A binder to this site on the autoinducer 2-degrading protein LsrG, from Planctomycetota, faces a mixed chemical problem. The surface is mostly helical, with acidic and basic side chains among small hydrophobic patches, and covering a charge costs hydration that a partner must repay.

The target sequence is: MPQPEFAIAVTFEIKPEFVEQFHARILQQATDSLTKEPGCCQFDVLLDEAVPTTFFLYETYVDAAAFDAHKQTEHFADYDRAVADWVIGKSVRRLKMVSRS

The starting antibody Fv is: VH: DVQLQESGPSLVKPSQTLSLTCSVTGDSISSGFLSWIRKFPGNRLEYMGYVFGERVTFYNPSLKSRISITRDTSKNQYYLDLNSVTTEDTATYYCANTIKGYWGQGTLVTVSA VL: DIVLTQSPATLSVTPGNSVSLSCRASQSVNKNVHWYQQKSHESPRLLIKFATQRASGIPSRFSGSGSGTDFTLSINSVETEDFGMYFCQQSGSGPKTFGGGTKLEIK

Predicted complex (target, then binder):
């Protein structure tokens, strides 16, 4: 059974007027990645309780190549285009999985 | 089994404030979205705005100076206030969680002298 | 504001036949279009989200297609309970807007 070796931590700052749309669209993206990408192991969507315009994504992939494949999917391109004008800021950290409980 | 129910007056006079309540059962509203949508005579729908959490709101610019959407988590209720109404505000008003797809039954509000 | 133009305004169909309903946006909304059904004296019911995804509990005879500015709701083999109003709604840009609706009625 493959263990994920690679993780992505994403923080989004979203324009207040688009928080509802972003919430709905990112949940669909999580579903699309989990159902359409065999290399996507986990896709968690979290909302900052103190700053409700900040979303945090925790994504795990079998390896970095699987994440590169994720970024090449048509559903990712659709999502990326759909949300681009809603985003104030985005930060992405690429992470190697050292241990998983 | 989440349910939304609108309540408030069915008749409001011009220049007054229209105030509606959306009561939620079956789930806590503390971390949810709630939108207000209205349907005019002739089947035209208008998205009015939403509230999320304590501080995040969006109001349709066509209504921005007149509209307020608030909530009270202790009563599990959302509120719509629409100031300075005219007969053109006559519509059926719905509260909805459009992300989860739950809509109230709607309440008809008539604005008439 | 993005204008959604639905056509036709009224569509008469015999049960068992298939129909397509059109929604055209005044500018691209990518796939951020949703379809609702509303019967007399009922609240709107979500059928299709994000142009192509059936909502939970929606029969497979309903399907959606399109991207950008042109969107279609298809109903394969219309049933008598399908008659009513159909609205498209965009969530892609500016305030959310609805189309003017298509009335589906028995021929």
């Amino acid at each position: 059974m493959p263990q994920p070796e690679f993780a992505i931590a994403v923080t989004f700052e979203i324009k207040p007027e688009f928080v509802e749309q972003f919430h709905a669209r990112i949940l669909q993206q999580a579903t699309d990645s989990l159902t359409k990408e065999p290399g996507c192991c986990q896709f968690d969507v979290l909302l900052d309780e103190a700053v409700p315009t900040t979303f945090f994504l925790y994504e795990t992939y079998v390896d970095a190549a699987a994440f590169d494949a994720h970024k090449q999917t048509e559903h990712f391109a659709d999502y990326d285009r759909a949300v681009a004008d809603w985003v104030i800021g985005k930060s992405v950290r690429r992470l190697k999985m050292v241990s998983r409980s | 089994d989440v349910q939304l129910q609108e309540s408030g007056p069915s008749l409001v006079k011009p220049s007054q404030t229209l105030s509606l309540t959306c009561s939620v059962t079956g789930d806590s509203i503390s971390s949810g979205f709630l939108s207000w949508i209205r349907k005019f005579p002739g089947n035209r729908l208008e998205y009015m705005g939403y509230v999320f959490g304590e501080r995040v709101t969006f109001y349709n610019p066509s209504l921005k100076s007149r509209i307020s959407i608030t909530r009270d988590t202790s009563k599990n209720q959302y509120y719509l206030d629409l100031n300075s109404v005219t007969t053109e505000d006559t519509a059926t008003y719905y509260c909805a969680n459009t992300i989860k797809g739950y809509w109230g039954q709607g309440t008809l509000v008539t604005v008439s002298a | 504001d993005i204008v959604l133009t639905q056509s036709p305004a009224t569509l008469s169909v015999t049960p068992g036949n298939s129909v397509s309903l059109s929604c055209r946006a005044s500018q691209s909304v990518n796939k951020n279009v949703h379809w609702y059904q509303q019967k007399s004296h009922e609240s709107p019911r979500l059928l299709i989200k994000f142009a192509t995804q059936r909502a939970s509990g929606i029969p497979s005879r309903f399907s959606g297609s399109g991207s950008g500015t042109d969107f279609t709701l298809s109903i394969n083999s219309v049933e008598t309970e399908d008659f009513g109003m159909y609205f498209c709604q965009q969530s892609g840009s500016g305030p959310k807007t609805f189309g003017g609706g298509t009335k589906l009625e028995i021929k």

Numbering is sequential along each chain. Antibody residues are labelled heavy or light, and the rest belong to the target. All structures and changes in binding are predicted, not measured. Each trial is compared with the parent sequence, the best design so far, which stays in place unless a variant outranks it.

Trial 1 combines light Asn32Ser and light Phe50Val, and predicted binding is greatly impaired. In the parent, light Asn32 (CDR-L1) rests against Trp86, and light Phe50 (CDR-L2) covers Ala24, Arg25 and Gln28. The variant has no reliable pose. Both replacements are smaller and may leave gaps, but their effects cannot be separated.

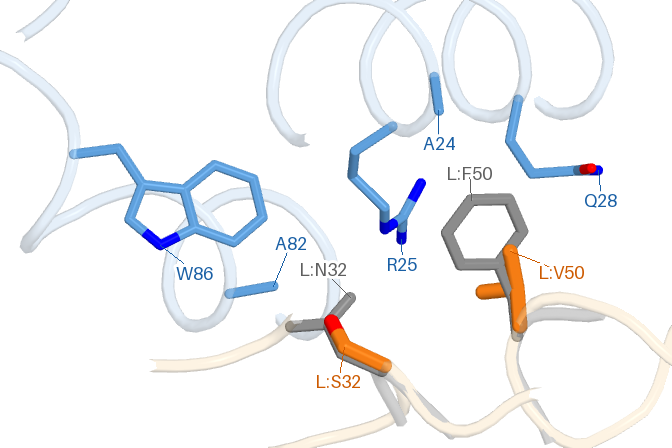
Light Asn32Ser and light Phe50Val overlaid on the parent pose near Ala24, Arg25, Gln28 and Trp86, with old side chains gray, new ones orange and target residues blue. The close-ups each come from a single predicted structure, whose polar contacts are dashed; the description keeps to bonds found in a majority of the models.

Trial 2 tests light Asn32Leu, and the computed verdict is detrimental. Leucine is close in size to the asparagine beside Trp86, yet the model cannot place the variant with confidence. The polar amide may matter here.

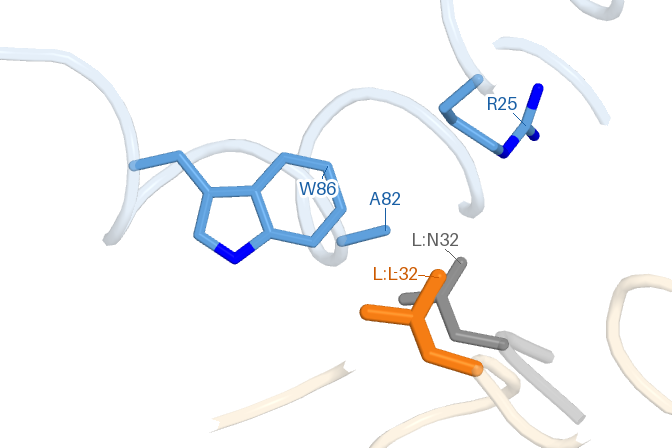
Light Asn32Leu with Arg25, Ala82 and Trp86.

In trial 3, light Asn30Phe with light Lys31Arg is expected to bind much more weakly than the parent. In CDR-L1, light Asn30 lies against Arg81 and light Lys31 forms a salt bridge with Asp78. Arginine keeps the charge, but no dependable pose emerges, and either bulkier side chain could be responsible.

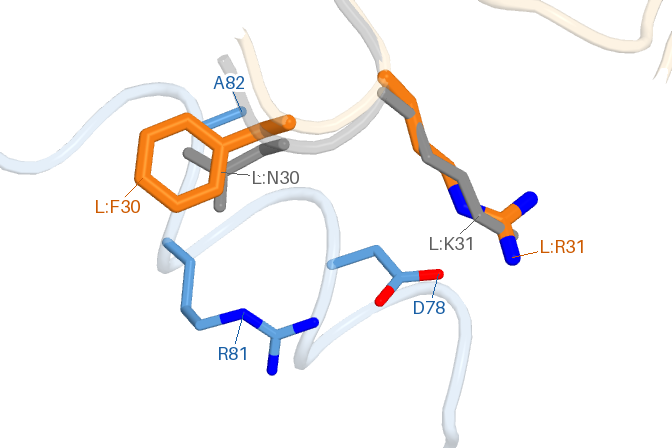
Light Asn30Phe and light Lys31Arg with Asp78, Arg81 and Ala82.

In trial 4, the sequence containing light Asn32Phe is predicted to bind far more loosely. A ring might in principle stack on Trp86, but the pose becomes uncertain. Together with leucine, this suggests that hydrophobic bulk suits the position poorly.

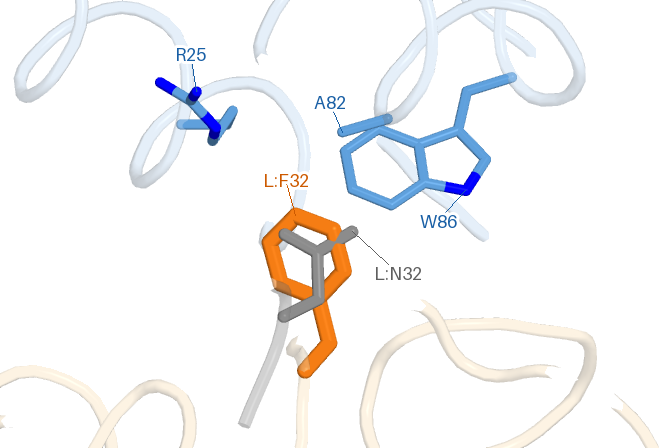
Light Asn32Phe with Arg25, Ala82 and Trp86.

Trial 5 pairs heavy Phe33Ile with light Asn32Ile, and the better predicted binder is the parent, by far. Heavy Phe33 (CDR-H1) spreads across Val19, Glu20 and His23, while light Asn32 meets Trp86. With no trustworthy pose, the loss could come from removing the ring, removing the amide, or both.

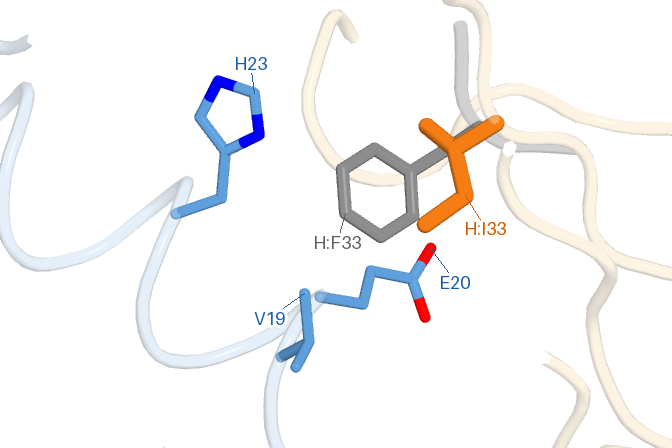
Heavy Phe33Ile overlaid on the parent pose near Val19, Glu20 and His23.

Trial 6 makes light Lys96Asp, and modelled binding is severely impaired. This CDR-L3 lysine forms a salt bridge with Glu20 and leans on Gln21. The variant cannot be placed reliably, plausibly because an acid now faces an acid.

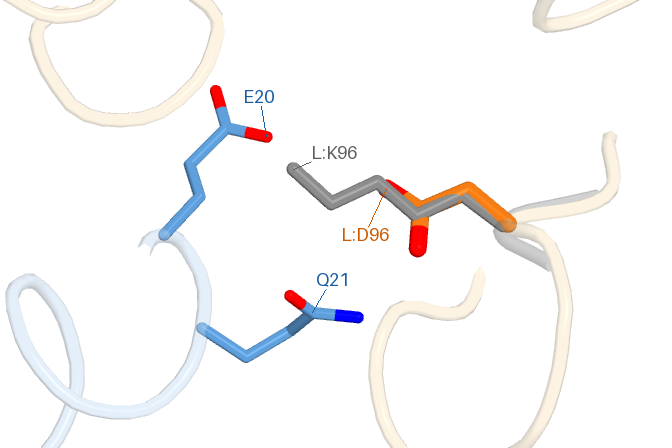
Light Lys96Asp overlaid on the parent pose near Glu20 and Gln21.

For light Phe50Gly in trial 7, the computed verdict is strongly detrimental. Glycine has nothing to lay over Ala24, Arg25 and Gln28, and no clear pose remains. The ring's coverage of this helix appears important.

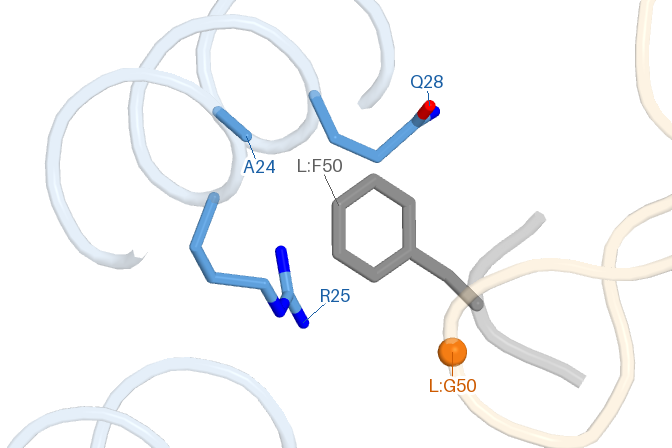
Light Phe50Gly with Ala24, Arg25 and Gln28.

In trial 8, heavy Val56Leu is expected to bind more strongly than the parent. Old and new side chains at this CDR-H2 position both touch Val19 and Pro52. The partners are unchanged, but the longer leucine may fit the hydrophobic patch more snugly. This variant becomes the parent sequence.

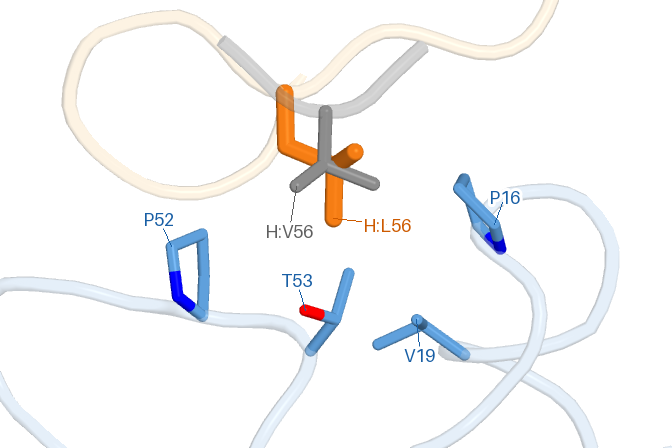
Heavy Val56Leu with Pro16, Val19, Pro52 and Thr53.

In trial 9, the sequence containing heavy Phe33Lys is predicted to bind much more loosely. Lysine could in principle pair with Glu20, but it yields no reliable pose. A flexible, charged chain is probably a poor replacement for a flat ring over Val19 and His23.

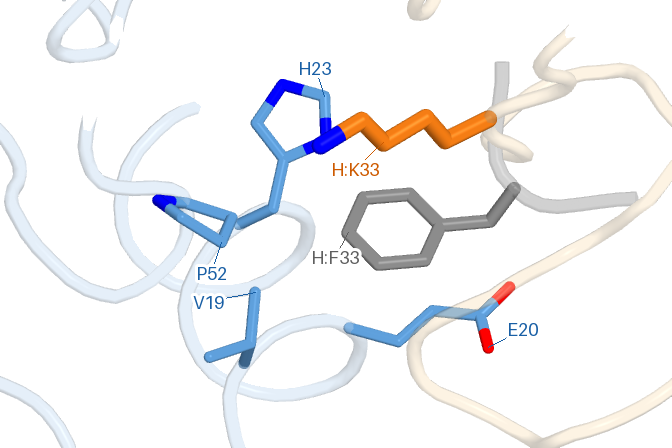
Heavy Phe33Lys with Val19, Glu20, His23 and Pro52.

Trial 10 tests heavy Ile99Asp, and the better predicted binder is the parent. The CDR-H3 isoleucine sits against Glu20, His23 and Ala24. Aspartate keeps only the Ala24 packing and brings a negative charge close to Glu20, so lost packing and repulsion probably both contribute.

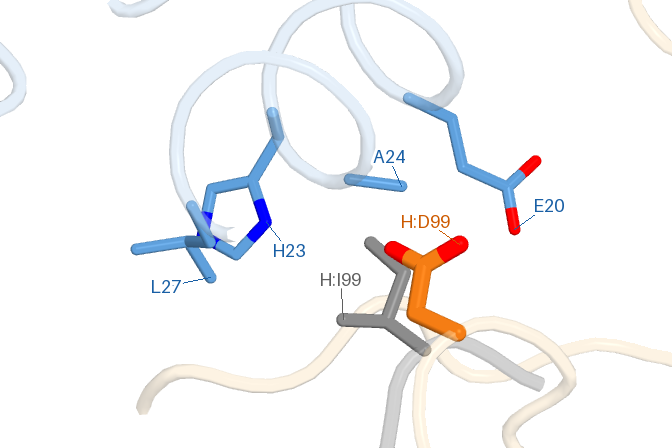
Heavy Ile99Asp with Glu20, His23, Ala24 and Leu27.

Trial 11 makes light Lys96Ala, and predicted binding is greatly impaired. Alanine can neither pair with Glu20 nor reach far toward Gln21, and the pose is again uncertain. Since a neutral replacement also fares badly, repulsion alone seems insufficient to explain the aspartate result: the lysine itself appears to be needed.

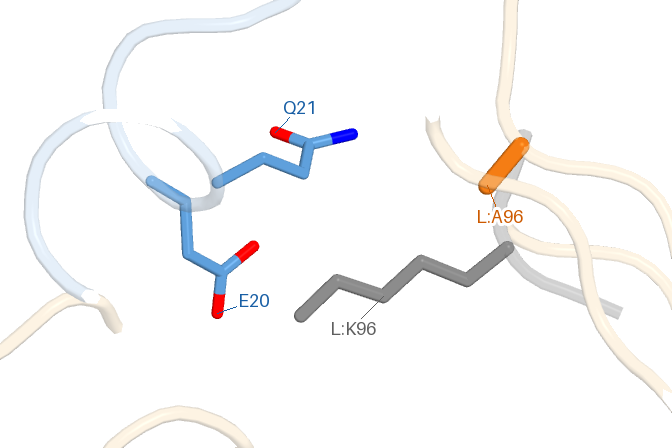
Light Lys96Ala with Glu20 and Gln21.

Trial 12 combines heavy Phe33Lys with light Gly92Tyr, and the computed verdict is strongly detrimental. The ring over Val19, Glu20 and His23 is removed, and bulk is added where the light Gly92 backbone (CDR-L3) hydrogen-bonds to Trp86. No dependable pose results. Heavy Phe33Lys is already very costly alone, so this says little about the tyrosine.

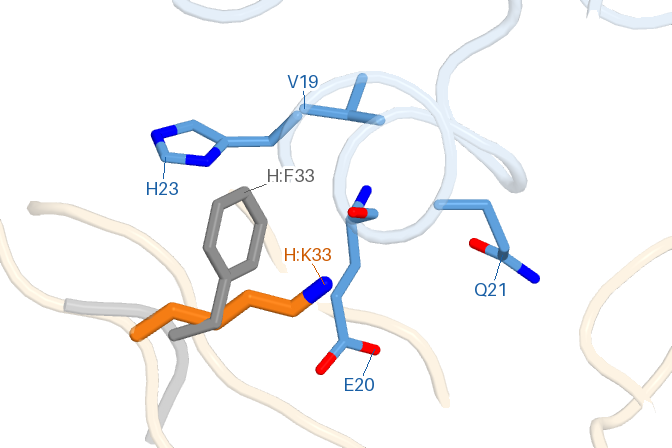
Heavy Phe33Lys overlaid on the parent pose near Val19, Glu20, Gln21 and His23.

In trial 13, light Ser91Val is expected to bind more strongly than the parent. The CDR-L3 serine only grazes Gln21 and Trp86, whereas valine presses against Gln21 and hydrogen-bonds to it through its own backbone. Elsewhere, heavy Ser35 gains a hydrogen bond to Glu20, heavy Tyr50 gains one to the Pro16 backbone, and heavy Leu56 reaches Thr53. Light Asn30 loses touch with Ala82, and light Phe50 with Gln28. Valine may fill spare room and reseat the interface a little. It is carried forward.

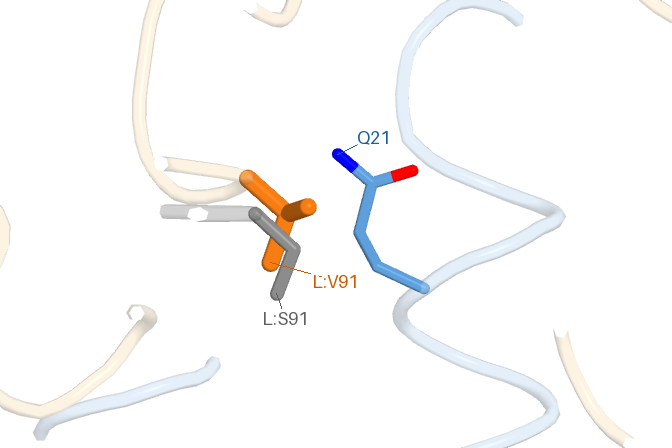
Light Ser91Val with Gln21.

In trial 14, the sequence containing heavy Ile99Leu and light Asn32Glu is predicted to bind more tightly. Leucine keeps isoleucine's packing on Glu20, His23 and Ala24. In the current parent, light Asn32 touches Ala82 and Trp86 and hydrogen-bonds to the Ala82 backbone. Glutamate retains only the Ala82 packing but reaches Arg25, lying against it and forming a salt bridge.

Packing is also gained between light Asn30 and Arg81, light Phe50 and Gln28, and light Lys96 and Gln21. Heavy Leu56 leaves Thr53, and hydrogen bonds are lost from heavy Ser35 to Glu20 and from light Asn30 to the Arg81 backbone. The new charge pair is a plausible source of the gain, but neither substitution is tested alone. Both enter the parent sequence.

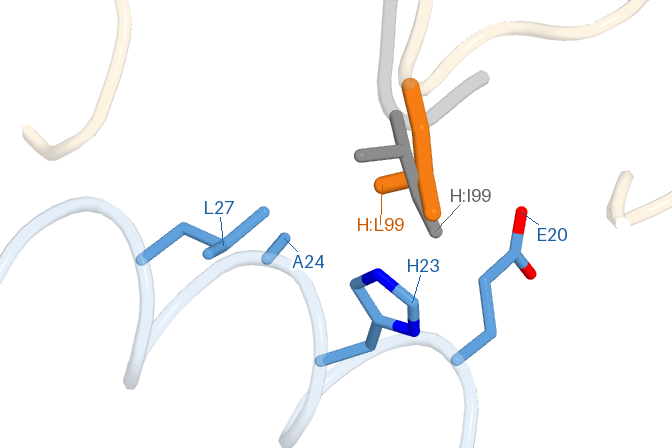
Heavy Ile99Leu with Glu20, His23, Ala24 and Leu27.

Trial 15 tests heavy Tyr50Arg, and the better predicted binder is the parent, by a wide margin. The CDR-H2 tyrosine rests on Glu20. Arginine offers the complementary charge but gives no reliable pose, perhaps because the ring's shape matters and light Lys96 already pairs with that acid.

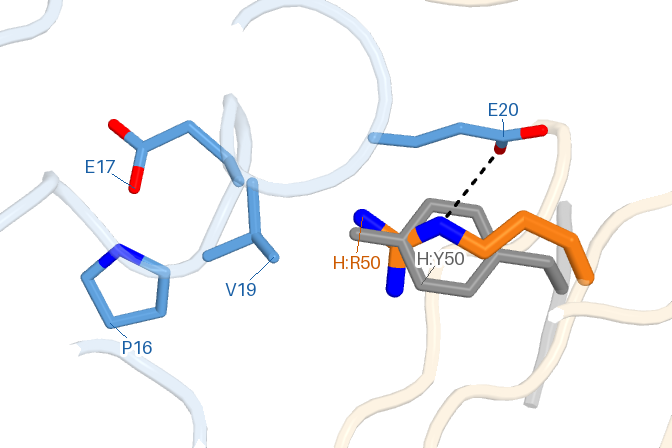
Heavy Tyr50Arg with Pro16, Glu17, Val19 and Glu20.

Trial 16 makes light Ser93Gly, and predicted binding is improved. The CDR-L3 serine just brushes Phe18, and glycine brushes Phe18 and Gln21, so local contacts do not explain the gain. Farther away, light Gln53 now lies against Gln28 and hydrogen-bonds to it, possibly because a more flexible loop lets the light chain settle differently. The substitution is kept.

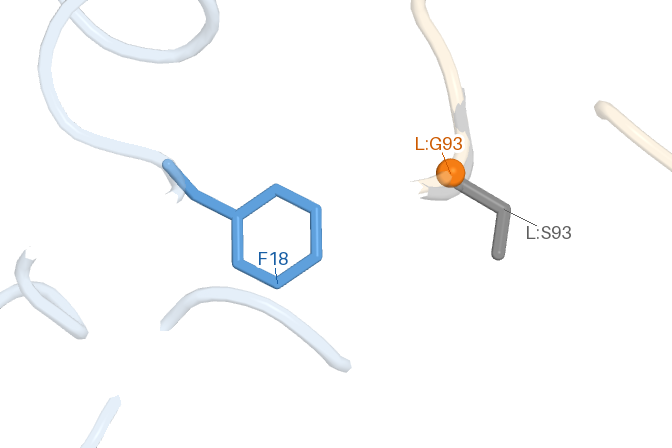
Light Ser93Gly with Phe18.

The best design carries heavy Val56Leu and Ile99Leu, and light Asn32Glu, Ser91Val and Ser93Gly. Its modelled interface is confident, and its predicted binding is far better than that of the starting design.

The final sequence is: VH: DVQLQESGPSLVKPSQTLSLTCSVTGDSISSGFLSWIRKFPGNRLEYMGYVFGERLTFYNPSLKSRISITRDTSKNQYYLDLNSVTTEDTATYYCANTLKGYWGQGTLVTVSA VL: DIVLTQSPATLSVTPGNSVSLSCRASQSVNKEVHWYQQKSHESPRLLIKFATQRASGIPSRFSGSGSGTDFTLSINSVETEDFGMYFCQQVGGGPKTFGGGTKLEIK

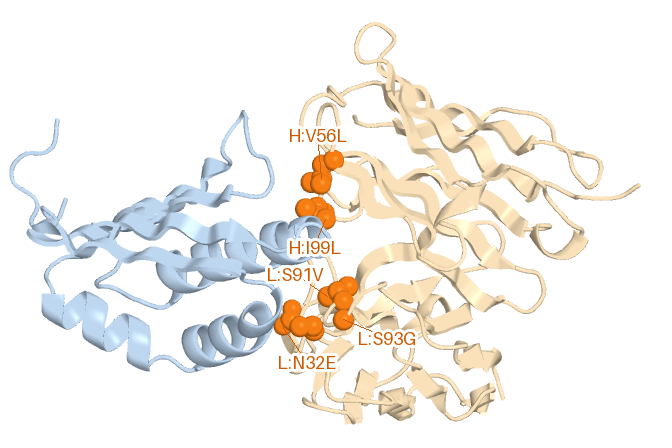
The whole final complex, with the target pale blue, the antibody pale orange and side chains that differ from the start as orange spheres.

The predictions favor an interface built around Glu20 and its helix. That acid is best served by lysine at light 96, with aromatic rings at heavy 33 and heavy 50 and an aliphatic side chain at heavy 99. Another ring, at light 50, covers Ala24, Arg25 and Gln28. Modest hydrophobic growth is favored at the edges, with leucine at heavy 56 against Val19 and Pro52 and valine at light 91 against Gln21, alongside glycine at light 93. CDR-L1 appears to suit polar residues: lysine at light 31 faces Glu74 and Asp78, and glutamate at light 32 faces Arg25, although the evidence for glutamate comes from a paired substitution.

The predictions disfavor acids near Glu20, loss of the lysine that pairs with it, hydrophobic bulk at light 32, and stripping the ring from light 50. They also disfavor trading the rings at heavy 33 and heavy 50 for positive charges, even with an acid so close.